The target is 50S ribosomal protein L18e from an uncultured archaeon.

Target sequence: MVNMMADKKQASKTSPFWKRVDELLSRSTRQKKTGVNLSRLDGLTQANQSVVVCSKVLGTGALTHALTVAAPKFSATAAASISKTGGKVVELDKLRASNPTGKDLIILI

Starting binder sequence: QNEEDDEDYEFEFQMRIGDYPIITRLPGNPSPEVMRRMAREMEKWERENPGKIPSVAEMRRIFRRVQREYNREERRRRKLGLPPLQQ

Backbone model:
């Protein structure tokens, strides 16, 4: 099932993409979500995708391809595994600064 | 039909891969009917690609095709004097 909402692009301080990320991060904290492990990330994603995960990335499992992953928290094992697979661990604030509109990013909830 | 400045608009696109909702933003200003057609195409994608997230480029390409087909049908109906497609 898919859901779509359109709006006009506007010159604002915070893009709609990052406002949505902020809302999802607040919701994740309130609902005490346990996070997303590497096996789940591996099964959902394809090589060289850039994804924003709105919960902690957990080190259980393994990756078989390179990913650029931004998240609020990573376990030490998860960060190491992402790097070892040729991917990249990115801080959310840094990604927001370099990609303020969120172009070509996918949010994993 | 009003086609001006779709490059000035973007929309939030959300779909579910198994139990995982994903969200991205795509350029465009789809009508409700274009949105319904996009939803059907992405449900087909999900059936054909279980457990995988389409790339943003793939989603953009599919949306552009859906929008073009809708626009072509609207132009054809106008030329024939038929009622416009349902919004």
């Amino acid at each position: 099932m898919v859901n779509m909402m359109a709006d006009k692009k506007q010159a604002s301080k915070t893009s709609p993409f990052w406002k949505r990320v902020d809302e999802l991060l607040s919701r994740s904290t309130r609902q005490k979500k346990t996070g997303v492990n590497l096996s789940r990330l591996d099964g959902l994603t394809q090589a060289n995708q850039s994804v924003v995960v709105c919960s902690k990335v957990l080190g259980t499992g393994a990756l078989t391809h390179a990913l650029t992953v931004a998240a609020p928290k990573f376990s030490a094992t998860a960060a190491a595994s992402i790097s070892k697979t040729g991917g990249k661990v990115v801080e959310l604030d840094k990604l927001r600064a370099s990609n303020p509109t969120g172009k070509d990013l996918i949010i994993l909830i | 039909q009003n086609e001006e400045d779709d490059e000035d608009y973007e929309f939030e696109f959300q779909m579910r891969i198994g139990d995982y909702p994903i969200i991205t933003r795509l350029p465009g200003n789809p009508s409700p009917e274009v949105m319904r057609r996009m939803a059907r195409e992405m449900e087909k994608w999900e059936r054909e690609n279980p457990g995988k997230i389409p790339s943003v480029a793939e989603m953009r390409r599919i949306f552009r095709r859906v929008q073009r087909e809708y626009n072509r049908e609207e132009r054809r109906r106008r030329k024939l004097g038929l009622p416009p497609l349902q919004q």

All structures and effects described here came from a structure prediction model, not from measurement, and may not reflect real binding.

## Round 1: positions 10 and 20

The binder mutations E10->W and Y20->F were made on the starting design, the first parent, and the variant was predicted to bind far worse. In the parent, E10 on the first strand had paired its backbone with target D7 and lain against K9. Y20, on the second strand, had rested on target R40 and L44 and hydrogen-bonded to R40. The pair removed a negative charge and a hydroxyl beside basic residues, but the variant could not be placed reliably, so neither could be blamed individually.

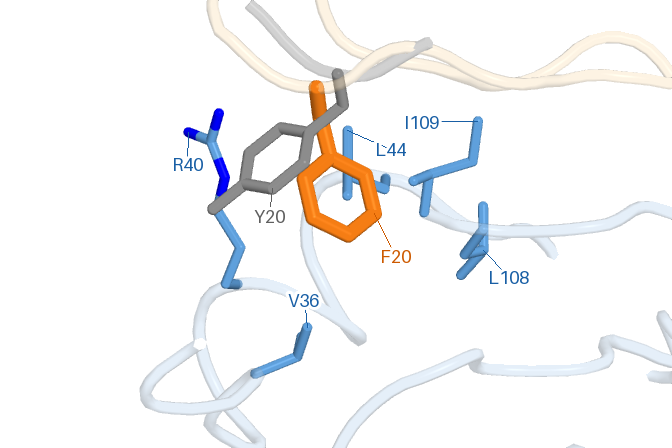
Y20->F beside target V36, R40, L44, L108 and I109, with the old side chain gray, the new one orange and target residues blue. Throughout, dashed lines are the polar contacts of just the one model drawn; the text goes by what most predictions agree on, which may be fewer bonds.

## Round 2: positions 8, 12 and 53

With D8->N, E12->S and I53->Y, predicted affinity decreased sharply. Binder D8 had made a backbone hydrogen bond with target K9, E12 a salt bridge with target R20, and the loop residue I53 had nestled against target L44 and I106. Serine cannot form that bridge, and tyrosine may have been too bulky, though no dependable complex emerged to test either idea.

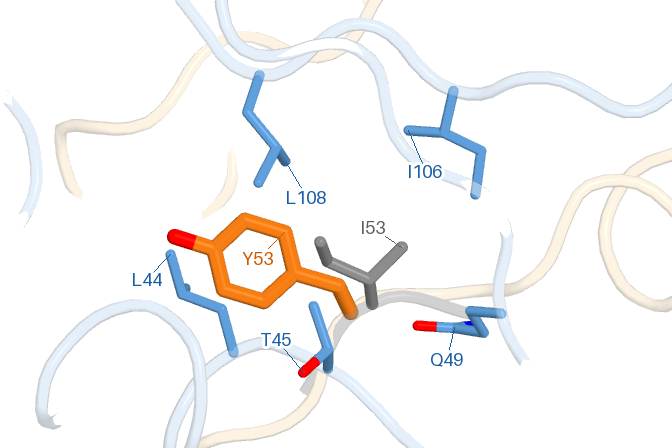
I53->Y near target L44, I106 and L108, with the variant laid onto the parent's pose.

## Round 3: positions 10, 13 and 43

E10->D, F13->Y and E43->R together made the modelled interaction much weaker. They shortened the binder's acid beside target K9, added a hydroxyl to a ring lying on target V2 and M4, and reversed a charge on the first helix that only grazed target M1. The binding mode became uncertain, and the cause stayed unresolved.

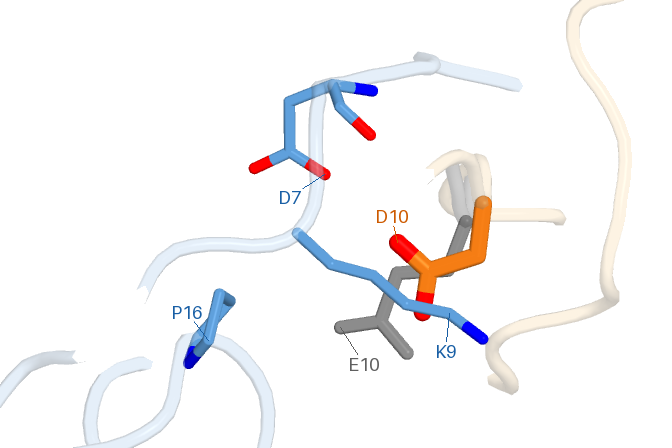
E10->D near target D7, K9 and P16, with the variant superimposed on the parent's pose.

## Round 4: positions 10, 20 and 25

The combination of E10->W, Y20->F and R25->F ranked higher and became the parent. Binder W10 left target D7 and K9 to lie against S15, P16 and T101, with a hydrogen bond to the K13 backbone. F20 still covered target R40 and L44, without tyrosine's hydrogen bond. At position 25 on the second strand, phenylalanine gave up arginine's salt bridge to target D7, kept P16 and F17, and added R20.

Only R25->F separated this variant from round 1, so it made the difference in this background. A neutral ring probably suited the proline and phenylalanine surface better than a positive charge close to target R20.

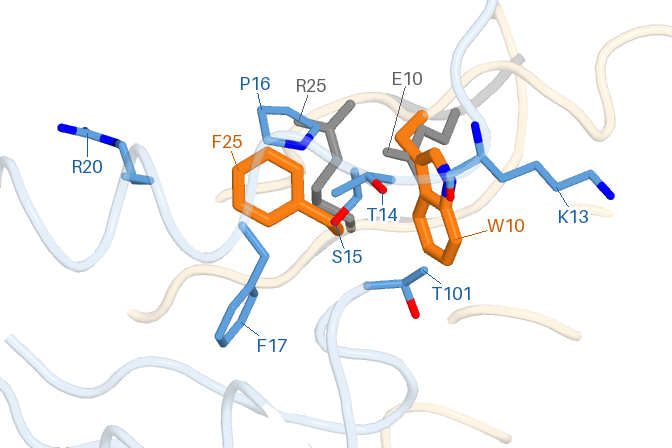
E10->W and R25->F among target K13, S15, P16, F17, R20 and T101.

## Round 5: positions 17, 24 and 59

The predicted effect of I17->K, T24->I and M59->K was strongly negative. Binder I17 had touched target L44, M59 on the second helix had touched I106, and T24 had hydrogen-bonded to the target's L105 backbone. No reliable placement was found. Putting lysines against these greasy residues was plausibly costly, as losing the threonine hydroxyl may also have been.

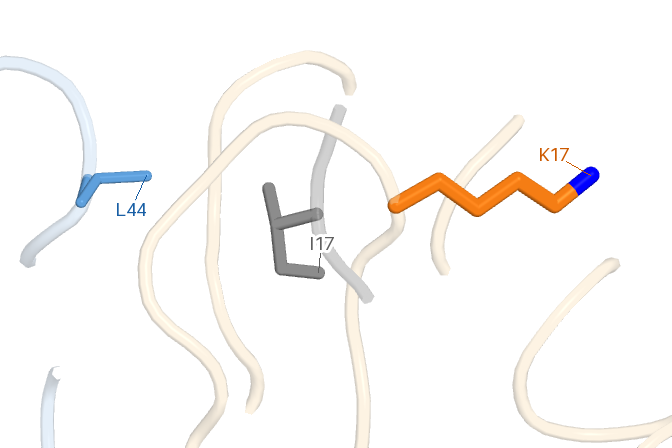
I17->K beside target L44, with the variant overlaid on the parent's pose.

## Round 6: positions 12 and 20

A variant carrying E12->D and F20->H was predicted to bind worse. Binder D12 lost the salt bridge to target R20 and sat close to the like charge of target D7, suggesting that glutamate's extra length mattered. H20 stayed on target R40 and L44 and hydrogen-bonded to R40, but offered a smaller, more polar ring. Either change could have contributed.

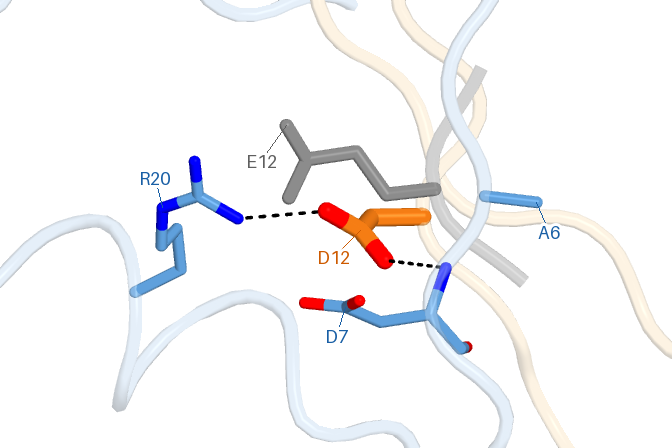
E12->D with target A6, D7 and R20.

## Round 7: positions 8, 14 and 20

Predicted affinity increased with D8->N, Q14->E and F20->Y, and all three were carried forward. Binder N8 only brushed target S12 and K13, as the aspartate had. E14 lightly touched target M5, where glutamine had made no consistent contact, and Y20 lay on R40 and L44 as phenylalanine had. Binder I22 gained target L44, while I53 lost its backbone bond to it. These small shifts did not explain the gain.

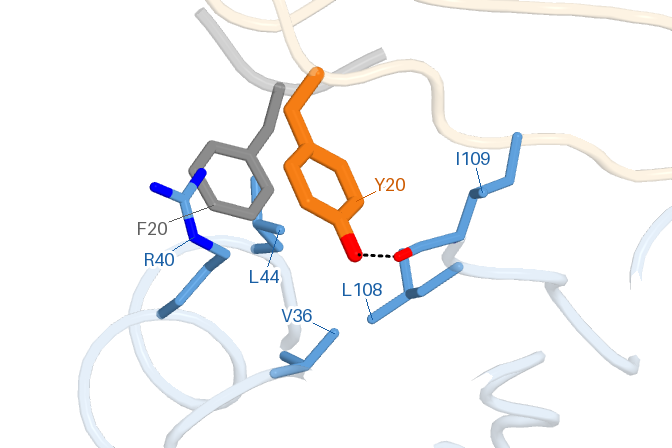
F20->Y against target V36, R40, L44, L108 and I109.

## Round 8: positions 12 and 14

After E12->Y and E14->Q, the modelled interaction got much weaker. Binder Y12 lay against target D7 and R20 but could not replace glutamate's salt bridge, while Q14 settled on target M5. Binder T24 also lost its bond to the target's L105 backbone. Earlier parents had tolerated Q14, so the lost charge at position 12 was the likelier cause.

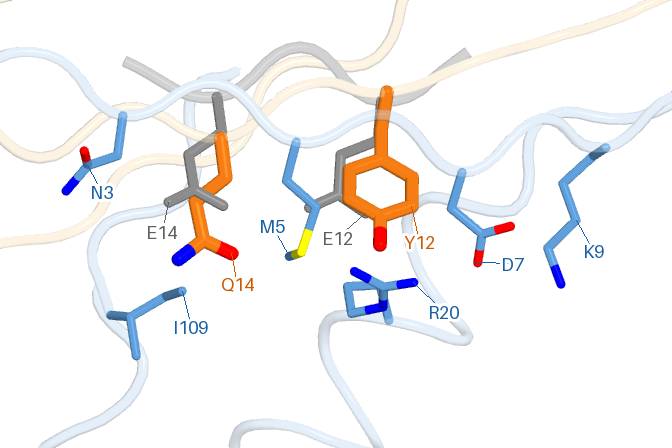
E12->Y and E14->Q near target M5, D7, K9 and R20.

## Round 9: positions 25, 30 and 35

F25->Q, P30->I and M35->R ranked far lower than the parent. Binder F25 had covered target P16, F17 and R20, the loop residue P30 had met target K8, and M35 on the first helix had touched target A6. The model could not settle on a complex. Trading the ring for a polar amide was a reasonable suspect, though the other mutations were not ruled out.

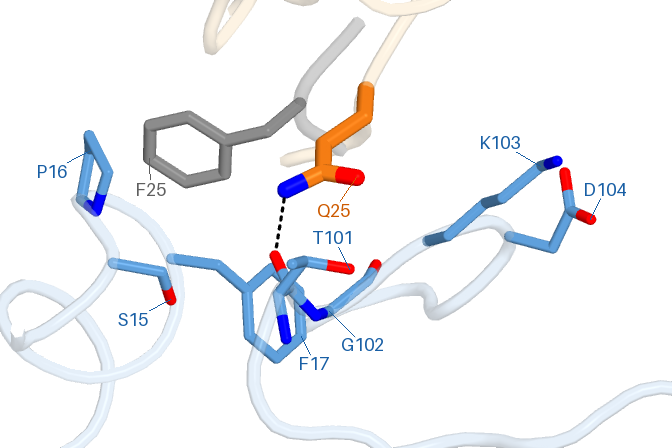
F25->Q with target S15, P16, F17 and T101 to D104.

## Round 10: positions 12, 25, 29 and 52

Predicted binding fell steeply with E12->R, F25->W, N29->K and K52->Y. Binder E12 had bridged to target R20 and N29 had hydrogen-bonded to target K8, so both replacements risked repulsion between positive charges. Tryptophan enlarged the ring facing target P16 and F17, while binder K52 had held no lasting contact. With no trustworthy pose, these effects could not be separated.

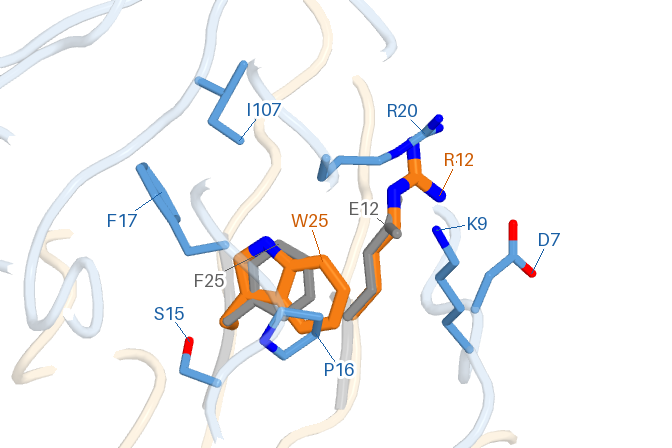
F25->W and E12->R near target D7, K9, P16, F17 and R20, with the variant laid onto the parent's pose.

## Round 11: positions 20 and 21

Y20->F with P21->L strengthened the modelled interaction, giving a new parent. Binder F20 added target V36 to R40 and L44. L21 kept proline's contact with target I109 and also formed a backbone hydrogen bond to it. Leucine has the amide hydrogen that proline lacks, which may have steadied the strand pairing, although P21 had made a backbone bond there in some earlier models. Binder E14 and D19 also gained salt bridges to target R20 and R40, respectively. Neither mutation was tested alone.

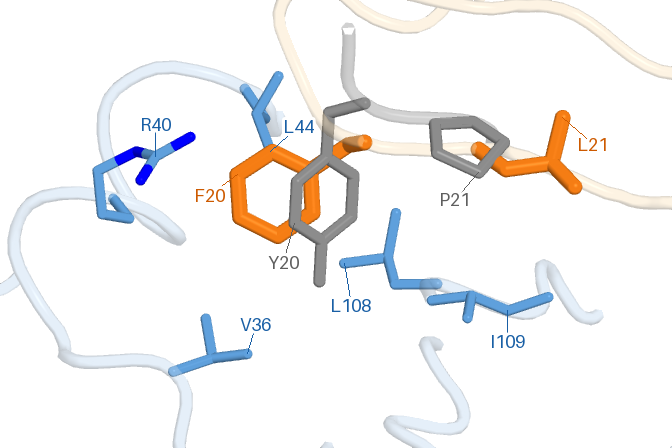
Y20->F and P21->L beside target V36, R40, L44, L108 and I109.

## Round 12: positions 5, 16 and 86

D5->N, R16->P and Q86->H left predicted affinity about the same, and the parent was kept. Binder positions 5 and 86 stayed clear of the target before and after. R16, on the first strand, had only skimmed target M1, so proline apparently had little to disturb.

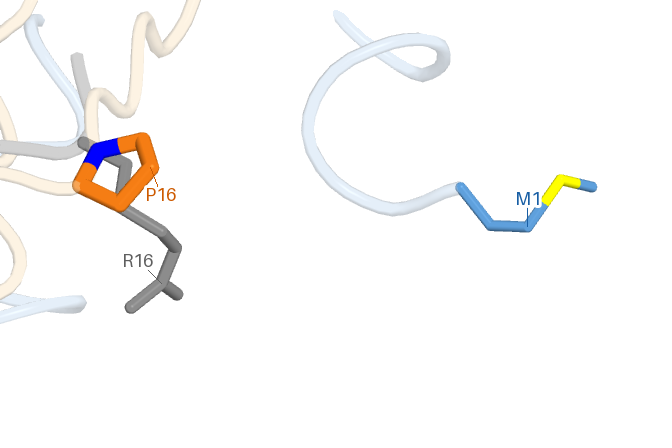
R16->P beside target M1.

## Round 13: positions 8, 21 and 30

The variant with N8->Y, L21->V and P30->R was predicted to bind far worse. Binder V21 kept both the backbone bond and the contact with target I109. Y8 shifted from the edge of target S12 and K13 toward K8, K9 and Q10, and R30 lost proline's faint touch on target A6. Binder K52 lost its bonds to the target's G43 and T45 backbone, but that had also happened harmlessly in round 12. The contacts did not account for so large a drop.

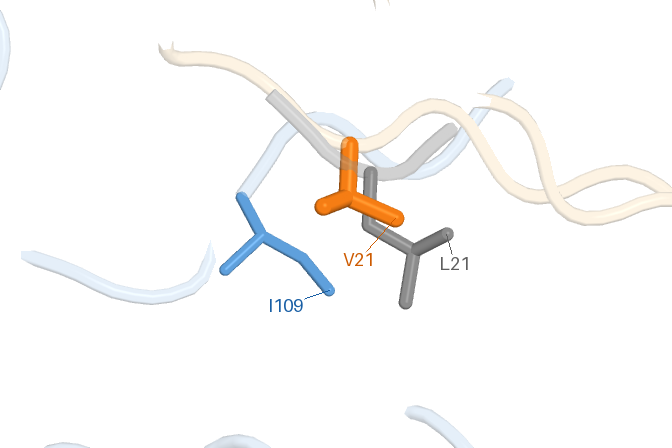
L21->V against target I109.

## Round 14: positions 9, 15, 30 and 58

Y9->F, M15->F, P30->R and E58->F had a negative predicted effect. Binder Y9 had lain on target A11 and K13 and M15 on V2, while P30 and E58 had grazed target A6 and Q46. None of the replacements held a consistent contact, and binder F13 and M35 let go of target M4. The target's N-terminal segment seemed more loosely held, with no single mutation clearly responsible.

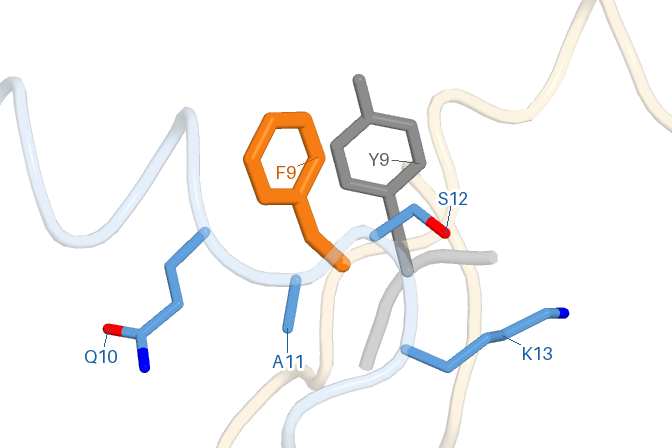
Y9->F near target Q10, A11, S12 and K13.

## Round 15: positions 25, 30 and 39

With F25->W, P30->A and A39->L, the design ranked far lower. Binder W25 left target P16, F17 and R20 and only just reached K103. A30 made no steady contact, and L39 on the first helix moved from target M4 to V2. Binder W10 also lost target T101, and L21 lost its backbone bond to I109. The larger indole probably did not fit where phenylalanine had, though it was not tested alone.

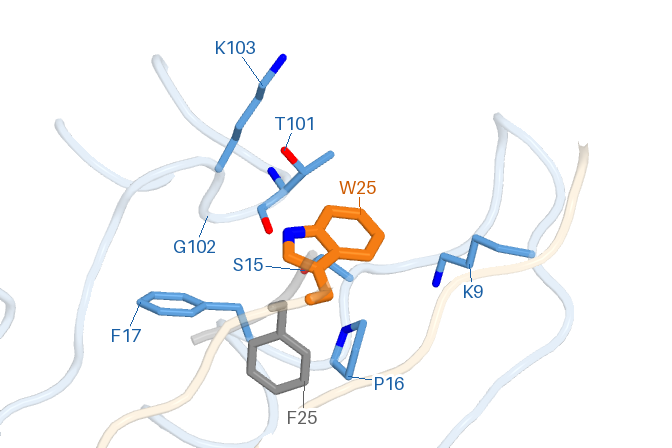
F25->W with target P16, F17, T101 and K103.

## Round 16: positions 16 and 84

R16->P and P84->K made no appreciable difference to predicted binding and were not retained. Binder P16 lay against target M4, where arginine had brushed M1, and position 84 remained away from the target. Binder F13 and M15 lost target V2, while F20, I22 and I53 gained target I109, I106 and L108, respectively. These changes may have offset each other.

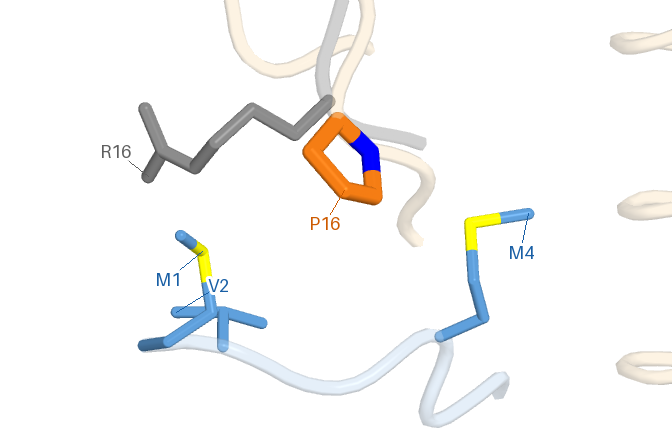
R16->P near target M1, V2 and M4.

## Round 17: positions 9 and 16

The ranking was essentially unchanged by Y9->N and R16->Q, so the parent stayed. Binder N9 gave up tyrosine's contacts with target A11 and K13, and Q16 no longer reached target M1. Neither original side chain appeared essential, which also argued against the lost Y9 contacts alone explaining round 14.

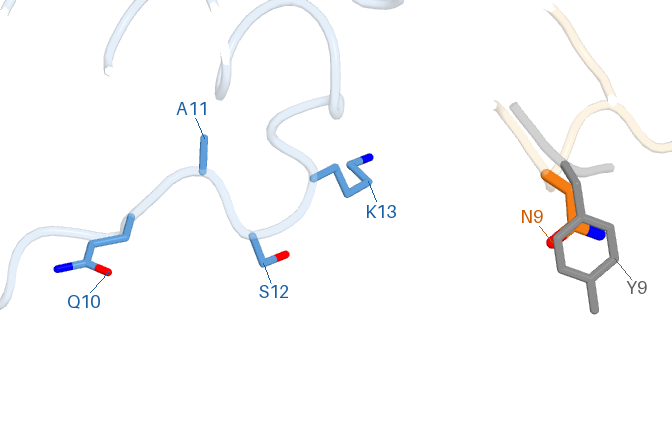
Y9->N alongside target Q10, A11, S12 and K13.

## Round 18: positions 46, 62, 84 and 86

E46->K, I62->V, P84->K and Q86->H were predicted to improve binding, and all four passed into the parent. None of the new residues consistently touched the target, and K46 on the first helix lost glutamate's hydrogen bond to the target's M1 backbone. Elsewhere, binder I22 gained target I106 and I53 gained Q49, while I17 lost L44. The contacts offered no clear explanation. The two tail mutations had each appeared in a neutral round, hinting at an indirect effect from position 46 or 62.

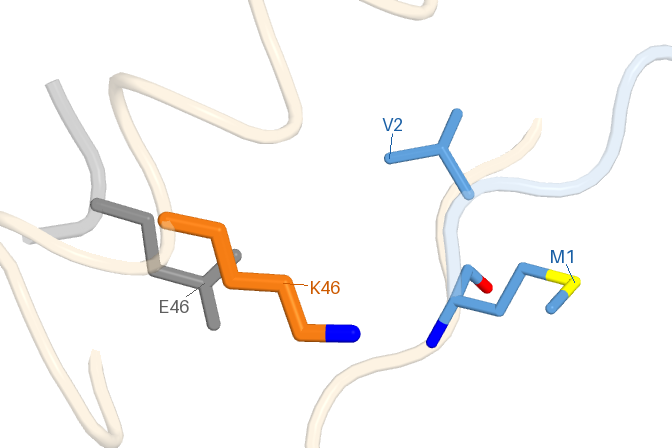
E46->K near target M1 and V2.

## Round 19: positions 25, 55 and 56

F25->D, S55->D and V56->L greatly weakened the modelled interaction, leaving no credible pose. Aspartate removed the binder's ring from target P16, F17 and R20. S55 had only grazed target Q49, while V56 on the second helix had fitted against target D104 and I106, where leucine might have been crowded. Lost aromatic packing was a likely contributor.

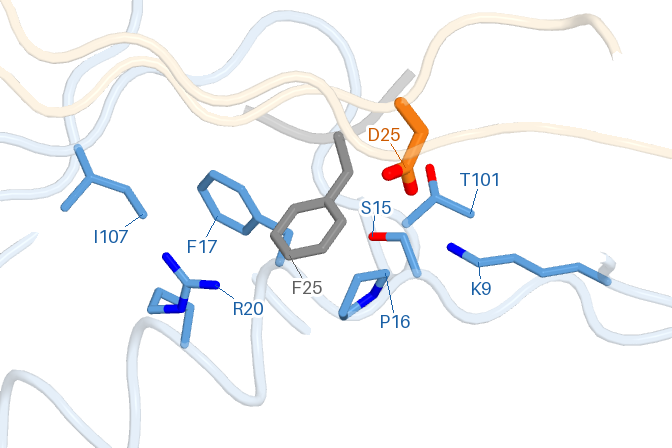
F25->D with target P16, F17, R20 and I107.

## The final design

The round 18 variant was the best overall, with a confidently modelled interface, and was predicted to bind far better than the start. It carried D8->N, E10->W, Q14->E, Y20->F, P21->L, R25->F, E46->K, I62->V, P84->K and Q86->H.

Final binder sequence: QNEEDDENYWFEFEMRIGDFLIITFLPGNPSPEVMRRMAREMEKWKRENPGKIPSVAEMRRVFRRVQREYNREERRRRKLGLPKLHQ

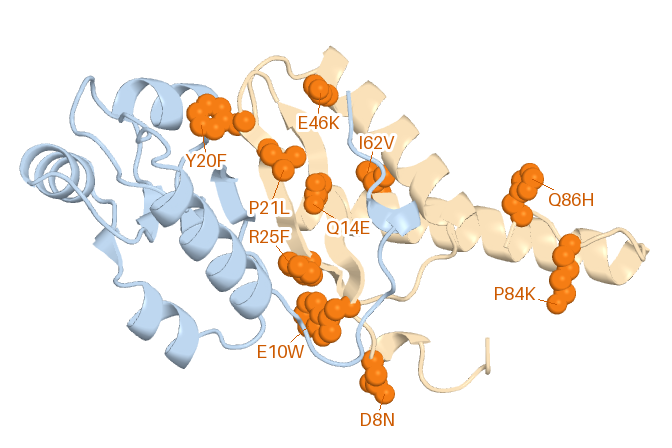
The final complex, with the target pale blue, the binder pale orange and side chains that differ from the start as orange spheres.

## What the target wants

The predictions favored a binder strand running along the target's C-terminal strand, with backbone hydrogen bonds from L21 to target I109 and from I23 to I107, and a bond from T24 to the L105 backbone. Hydrophobic side chains surrounded this pairing: binder I22, I53, V56 and M59 all met target I106, and F20 covered target V36, R40, L44, L108 and I109. Either phenylalanine or tyrosine served at position 20.

The best-supported preference was phenylalanine at binder position 25, over target P16, F17 and R20. Nearby, W10 lay on target T14, S15 and T101, although it appeared in an improvement only alongside F25. Acidic residues suited the target's basic ones, with binder E12 bridging to K9 and R20, E14 to R20, and D19 to R40. Binder R60 supplied the opposite pairing with target D104.

The predictions argued against replacing F25 with a polar, charged or larger residue, giving up glutamate at position 12, or placing lysines against target L44 and I106, though those changes always came with other mutations. Binder positions 5, 16, 84 and 86 looked tolerant, and contacts with the target's first few residues shifted too readily to be a dependable anchor.